# Reading a minibinder's interface with a bacterial toxin

The starting design is an 86-residue minibinder that lays two helices against a bacterial toxin, or possibly one domain of it.

Target: MLKTLLAQRARKDLSEIRQYTVNRWGKEQARKYLGQIRQRMDDLANRRMHGKLREDITPNLKSYHVGRHVIFYVESEKGIEVARVLHDARDFQRHFPS

Starting design: MLTAEEIVAALKHFGRIAAESGDELDKKIFALYLKIWIEMVRGQSRESIEEVKRRAEEFRESISDEEVRSLISAFISALERELRRR

This is the structural model for those sequences.
């Protein structure tokens, strides 16, 4: 069984996404949204989905868009290693102080 | 398609992340996002481009990380080139 491994920063990213989503739309919507992100990670780890190669950032890095976020990851023989989960540049909504 | 205000907000958000973390991956992602926003700005009015440029210059003044400042400067230069094409 292929696995998703989360880097420490990616774990923090997901915690921040959960906190933001709970504050804006409530716990049920947060559970559903984080579930979608985790499902996509599983799909990528098991090669059911394929991200875009991002050699323009760093060798072997891939990205995959889910909801309003982008999963940045590398493939490994055991699945994937997720480096970050960040807001998409193209789908950024005004909800941050600026 | 982001508005000029949304581009500025995103630039500030990701610029702060890159500057505060010091992580090379965050700086490279910021550089990629800046290229994306340059493309979006090309579809905007002269007034919108000038506003984004002004706000980016102001934001750069708040950043001490040299590499992040340099990335913001490159973004500003790209906007200046777009304005000259018009």
């Amino acid at each position: 069984m292929l696995k998703t491994l989360l880097a420490q920063r990616a774990r923090k990213d997901l915690s921040e996404i959960r906190q933001y989503t709970v504050n804006r739309w409530g716990k049920e919507q947060a559970r559903k949204y984080l579930g979608q992100i985790r499902q996509r990670m599983d799909d990528l780890a098991n090669r059911r989905m394929h991200g875009k190669l991002r050699e323009d950032i760093t060798p072997n890095l891939k990205s995959y868009h889910v909801g309003r976020h982008v999963i940045f990851y590398v493939e490994s023989e055991k699945g994937i290693e997720v480096a970050r989960v960040l807001h998409d540049a193209r789908d950024f909504q005004r909800h941050f102080p600026s | 398609m982001l508005t000029a205000e949304e581009i500025v907000a995103a630039l500030k958000h990701f610029g702060r992340i890159a500057a505060e973390s010091g992580d090379e991956l965050d700086k490279k992602i910021f550089a990629l996002y800046l290229k994306i926003w340059i493309e979006m700005v090309r579809g905007q009015s002269r007034e919108s481009i000038e506003e984004v440029k002004r706000r980016a210059e102001e934001f750069r003044e708040s950043i001490s990380d040299e590499e992040v400042r340099s990335l913001i400067s490159a973004f500003i230069s790209a906007l200046e080139r777009e304005l000259r094409r018009r």

The binder's first helix rests on the target's Leu86, His87, Phe92 and Phe96, while its second touches Ile57, Phe72, Leu86 and the stretch through Arg90. Acidic binder residues pair with the target's Arg9, Arg84 and Arg94.

All structures and shifts in binding here come from computation, not experiment. Each mutant is built on the running best, and its changes are dropped unless described as kept.

## 1. A10Y

The binder's Ala10, in the first helix, rests on the target's Phe92. How does A10Y affect recognition?

Recognition is predicted to suffer. The tyrosine touches the target's His87, Asp91, Phe92 and Phe96 and hydrogen-bonds to the backbone of Asp91 and Arg94. These added contacts leave the loss unexplained.

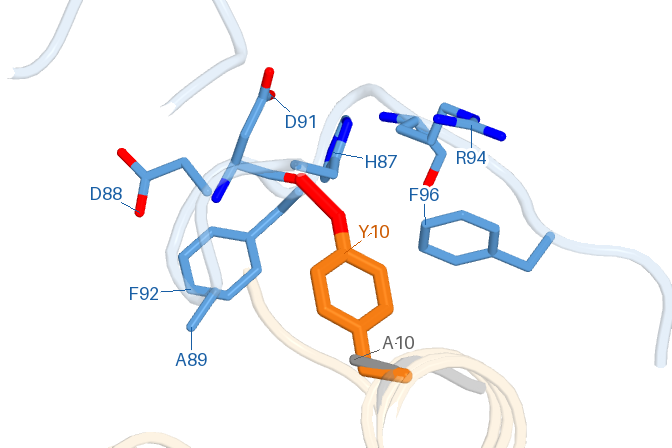
A10Y near the target's His87, Asp91 and Phe92, with the old side chain gray, the new one orange and target residues blue. In every panel, a dashed line is a polar contact in that particular model; some don't hold up in repeat predictions, and the text doesn't count them.

## 2. Y33G

In the binder's second helix, Tyr33 packs against the target's Ala89 and hydrogen-bonds to its His87 backbone. Does Y33G gain or lose affinity?

It loses a great deal of predicted affinity, and no reliable pose emerges. Glycine removes both ring and hydroxyl, and may also loosen the helix.

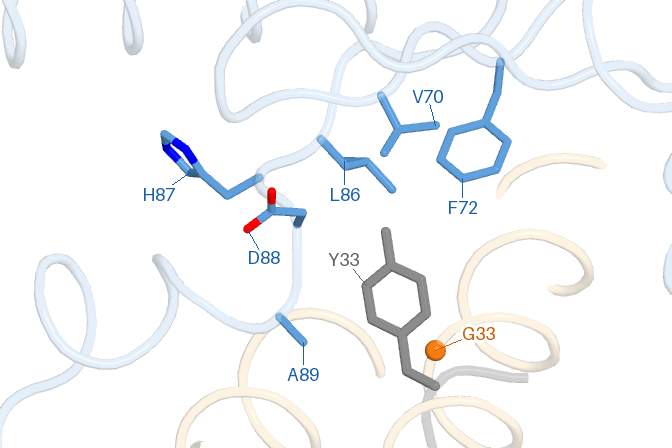
Y33G with the target's Phe72, His87 and Ala89.

## 3. A10V+D26E

The binder's Ala10 touches the target's Phe92, and Asp26, in the second helix, forms a salt bridge with the target's Arg84. What is expected of A10V+D26E?

Binding is likely much impaired, and the pose is uncertain. Valine adds branching and glutamate lengthens the acid, but their effects cannot be separated.

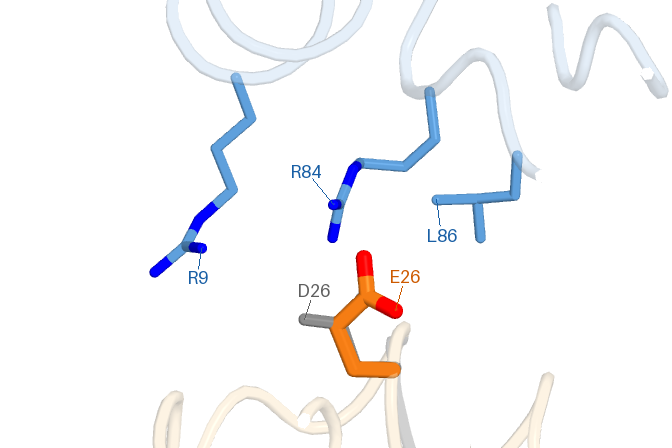
D26E, overlaid on the earlier pose, with the target's Arg9 and Arg84.

## 4. L2F

Leu2, in the binder's opening loop, leans on the target's Phe92. Does L2F give the target a stronger partner?

No, the prediction is for an equivalent one. Phenylalanine keeps that contact, suggesting that either hydrophobic side chain serves.

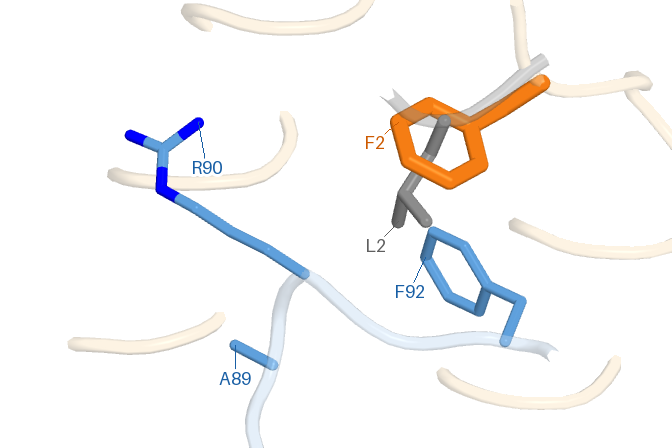
L2F with the target's Arg90 and Phe92.

## 5. A10G+I36D

The binder's Ala10 meets the target's Phe92, while Ile36, in the second helix, covers the target's Ala89 and Arg90. What does A10G+I36D do to recognition?

Modelled recognition suffers, with no dependable pose. Aspartate may suit a hydrophobic packing role poorly, even beside an arginine, though neither change is isolated.

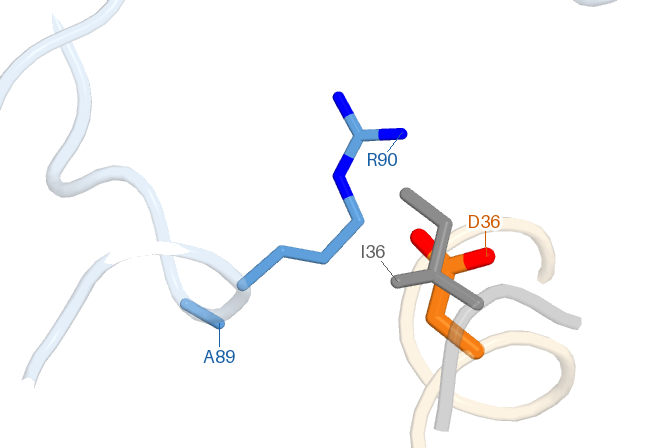
I36D with the target's Ala89 and Arg90.

## 6. L32S

Leu32, in the binder's second helix, lies against the target's Ile57. Is affinity gained or lost with L32S?

Predicted affinity rises, and L32S is kept. Serine still touches Ile57 and adds a hydrogen bond to the target's Arg54. A small polar group probably suits this spot, which has charged residues nearby.

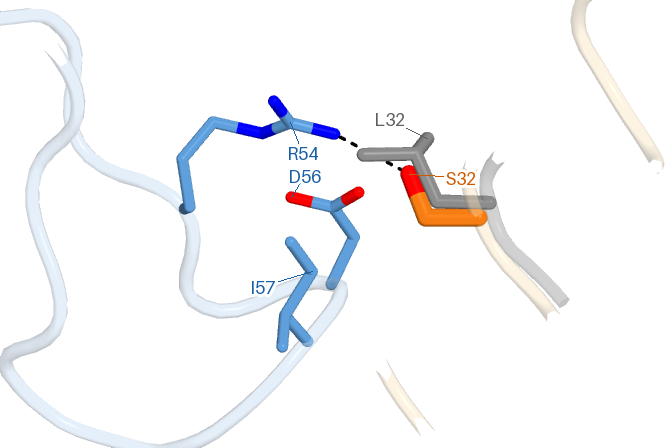
L32S with the target's Arg54, Asp56 and Ile57.

## 7. D26W

The binder's Asp26 now forms salt bridges with the target's Arg9 and Arg84. How should D26W compare with the running best?

Binding is likely impaired. Tryptophan lies against the target's Arg84 and Leu86, but neutral packing apparently cannot replace the charge pairing.

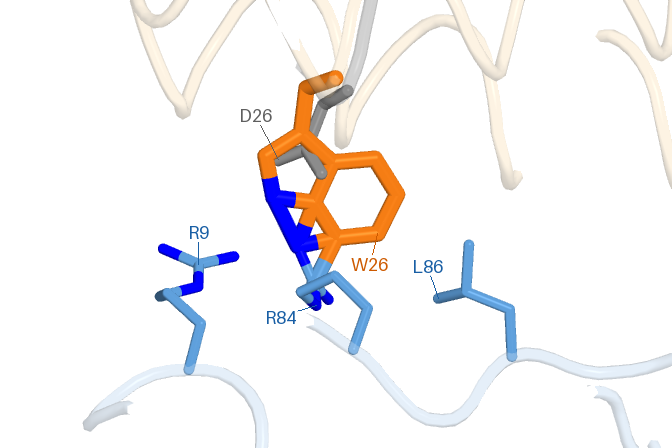
D26W with the target's Arg9, Arg84 and Leu86.

## 8. K28T

Lys28, in the binder's second helix, packs against the target's Ile57. Would K28T make a stronger partner?

No, a weaker one is predicted. Threonine still touches Ile57, so the contacts offer no explanation. Its lower preference for helices may contribute.

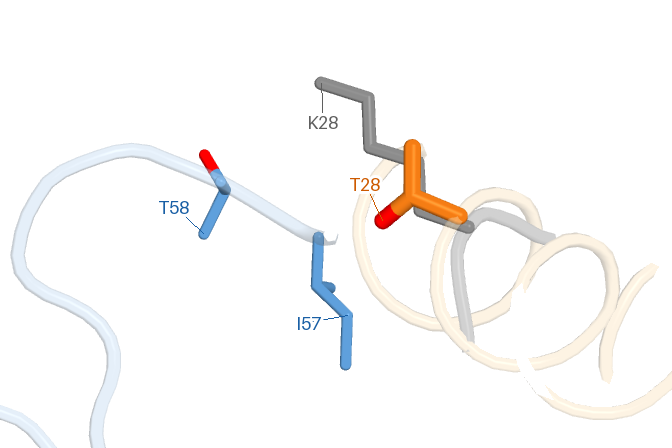
K28T with the target's Ile57 and Thr58.

## 9. A10G+I17M

In the binder's first helix, Ala10 rests on the target's Phe92 and Ile17 grazes the target's Arg84. How does recognition respond to A10G+I17M?

It improves in the model, and both changes are kept. Glycine hardly reaches Phe92, while methionine packs against the target's Leu86, as does the binder's Phe14. Better coverage of that leucine is a plausible reason, but neither change is tested alone.

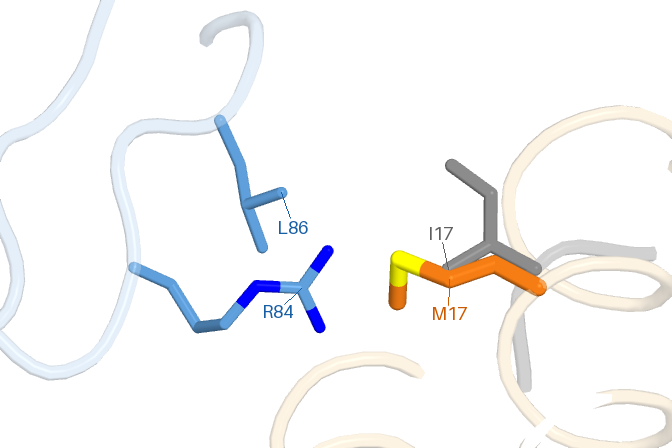
I17M with the target's Arg84 and Leu86.

## 10. H13Y

His13, in the binder's first helix, no longer has a consistent target contact. Does H13Y gain or lose affinity?

It is predicted to lose affinity. Tyrosine reaches the target's Phe96, a new contact that does not account for the decline.

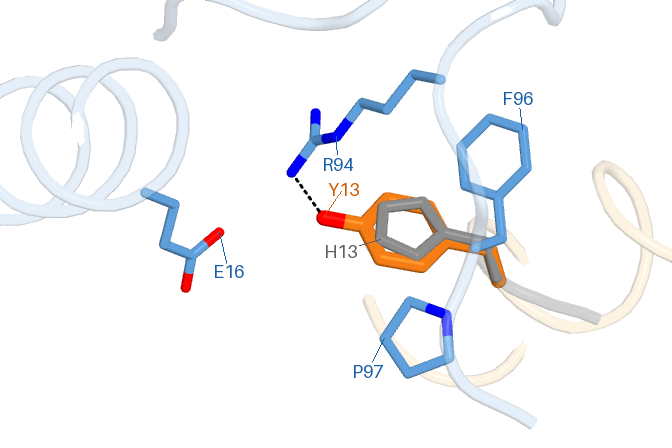
H13Y with the target's Arg94, Phe96 and Pro97.

## 11. A9E

Ala9, also in the binder's first helix, makes no lasting contact with the target. What outcome is expected for A9E?

Binding is likely comparable to the running best. Glutamate only brushes the target's Phe92 and forms no salt bridge, so the position seems peripheral.

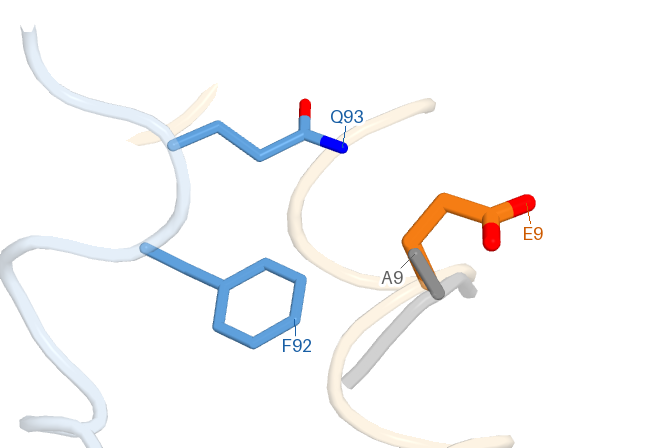
A9E with the target's Phe92 and Gln93.

## 12. L2F+Y33I

The binder's Leu2 touches the target's Phe92. Its Tyr33 now packs against the target's Phe72 and Ala89 while bonding to the His87 backbone. Does L2F+Y33I make a stronger partner?

No, a far weaker one is predicted, without a trustworthy pose. L2F alone made little difference earlier, which points to Y33I: isoleucine is hydrophobic but lacks tyrosine's reach and hydroxyl.

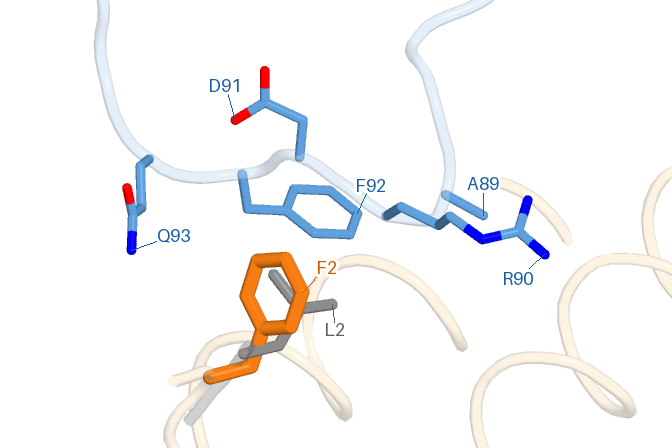
L2F, overlaid on the earlier pose, with the target's Arg90 and Phe92.

## 13. F14V+I36L

Phe14, in the binder's first helix, covers the target's Leu86 and His87, and Ile36 meets the target's Ala89 and Arg90. What effect does F14V+I36L have on recognition?

Computed recognition suffers. Leucine retains both of isoleucine's contacts, whereas valine leaves Leu86 and His87 and touches the target's Phe92. Losing the ring may be the cost, although the pairing prevents a firm attribution.

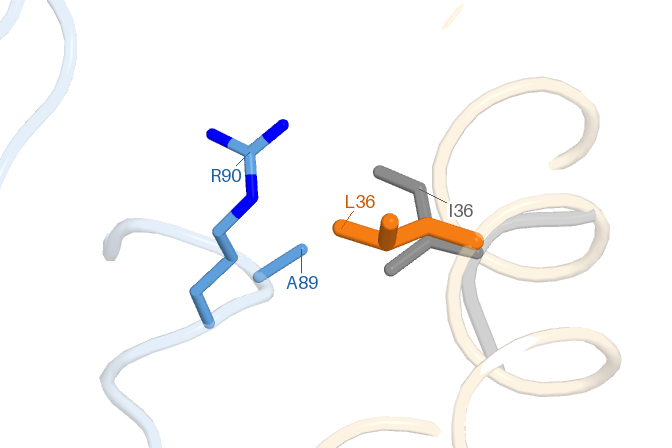
I36L with the target's Ala89 and Arg90.

## 14. D26A+I36L

The binder's Asp26 bridges the target's Arg9 and Arg84, and Ile36 sits against the target's Ala89 and Arg90. Does affinity rise or fall with D26A+I36L?

Predicted affinity falls sharply. Alanine scarcely touches Arg84, and leucine retains only Arg90. The binder's Asp23 picks up a salt bridge to Arg84, apparently too little compensation. Both changes may contribute.

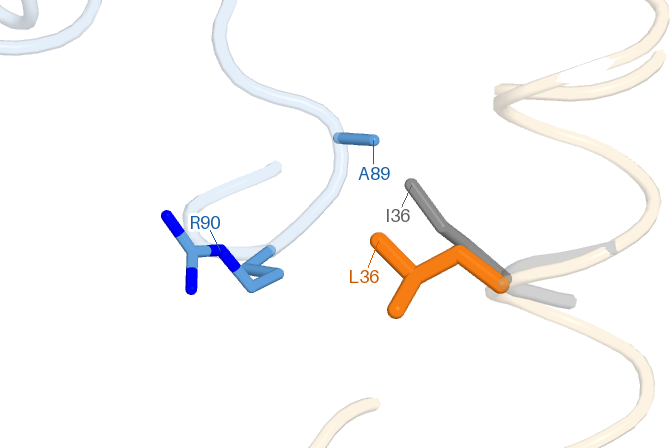
I36L with the target's Ala89 and Arg90.

## 15. I36K

The binder's Ile36 packs against the target's Ala89 and Arg90. How is I36K expected to fare?

Binding is likely impaired. Lysine loses Ala89 and only skims Arg90. It probably gives up snug packing while bringing like charges together.

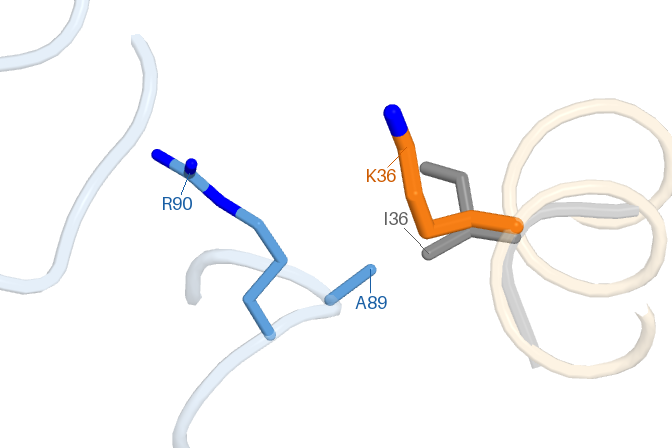
I36K with the target's Ala89 and Arg90.

## 16. D26V+Y33K

The binder's Asp26 pairs with the target's Arg9 and Arg84, while Tyr33 engages the target's Phe72, Ala89 and His87 backbone. Does D26V+Y33K offer a stronger partner?

No, the modelled partner is far weaker. Valine touches Arg84 without pairing charges, and lysine just grazes the target's Asp88. The pose shifts, taking the binder's Phe14 and Ile29 off the target's Leu86. Two anchors seem lost at once.

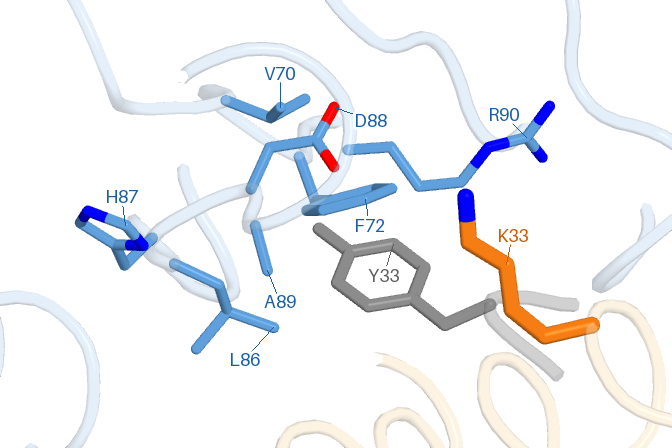
Y33K with the target's Phe72, His87 and Asp88.

## 17. E6D+Y33R

Glu6, in the binder's first helix, lightly touches the target's Phe92 and Gln93, while Tyr33 holds the target's Phe72, Ala89 and His87 backbone. How does E6D+Y33R alter recognition?

Predicted recognition suffers greatly. Aspartate packs against Phe92. Arginine preserves the backbone bond and the Ala89 contact but misses Phe72, and the binder's Ile36 loses Ala89. The hydrogen bond may be insufficient without the ring, though E6D could also matter.

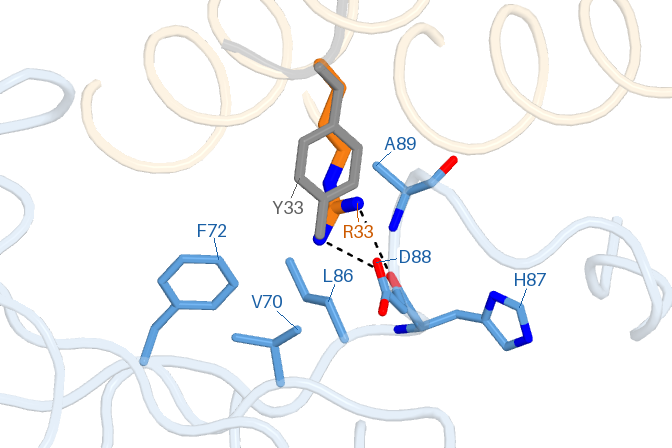
Y33R with the target's Phe72, His87 and Ala89.

## 18. D26W

The binder's Asp26 still bridges the target's Arg9 and Arg84. Does D26W gain or lose affinity now that A10G and I17M are present?

It loses heavily in the prediction. Tryptophan packs against both arginines, again suggesting that contact cannot substitute for negative charge.

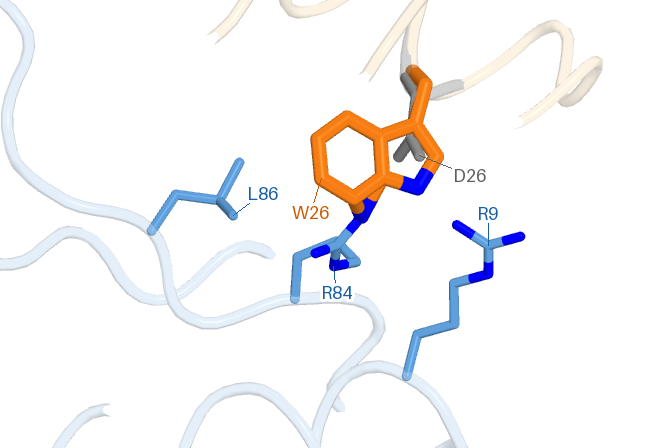
D26W with the target's Arg9, Arg84 and Leu86.

## What this target wants from a binder

The overall best carries A10G+I17M+L32S. It is predicted to bind far better than the start, with a confidently modelled interface.

Final design: MLTAEEIVAGLKHFGRMAAESGDELDKKIFASYLKIWIEMVRGQSRESIEEVKRRAEEFRESISDEEVRSLISAFISALERELRRR

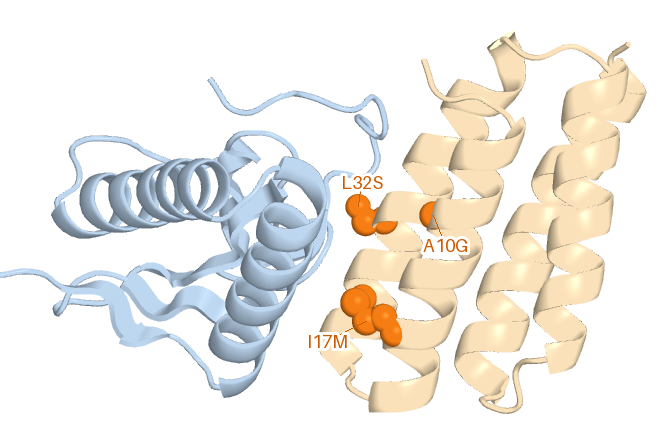
The whole final complex, with the target pale blue, the binder pale orange and side chains that differ from the start as orange spheres.

The predictions favor tyrosine at binder position 33, combining ring packing on the target's Phe72 and Ala89 with a bond to its His87 backbone. They also favor aspartate at 26, facing the target's Arg9 and Arg84. Every mutant that replaces either fares worse, including the one with glutamate at 26, though many carry a second change.

Around these anchors, the models favor hydrophobic cover: the binder's Phe14, Met17 and Ile29 on the target's Leu86, and its Ile36 on the target's Ala89 and Arg90. The binder's Asp23, Trp37 and Met40 also hold contacts but, like Ile29, go untested. Beside the target's Ile57, lysine is preferred to threonine at binder position 28, and serine to leucine at 32, where it reaches the target's Arg54.

Binder positions 2 and 9 tolerate the changes tried. The predictions argue against charge at 36 and tyrosine at 10 or 13, where extra contacts accompany weaker computed binding.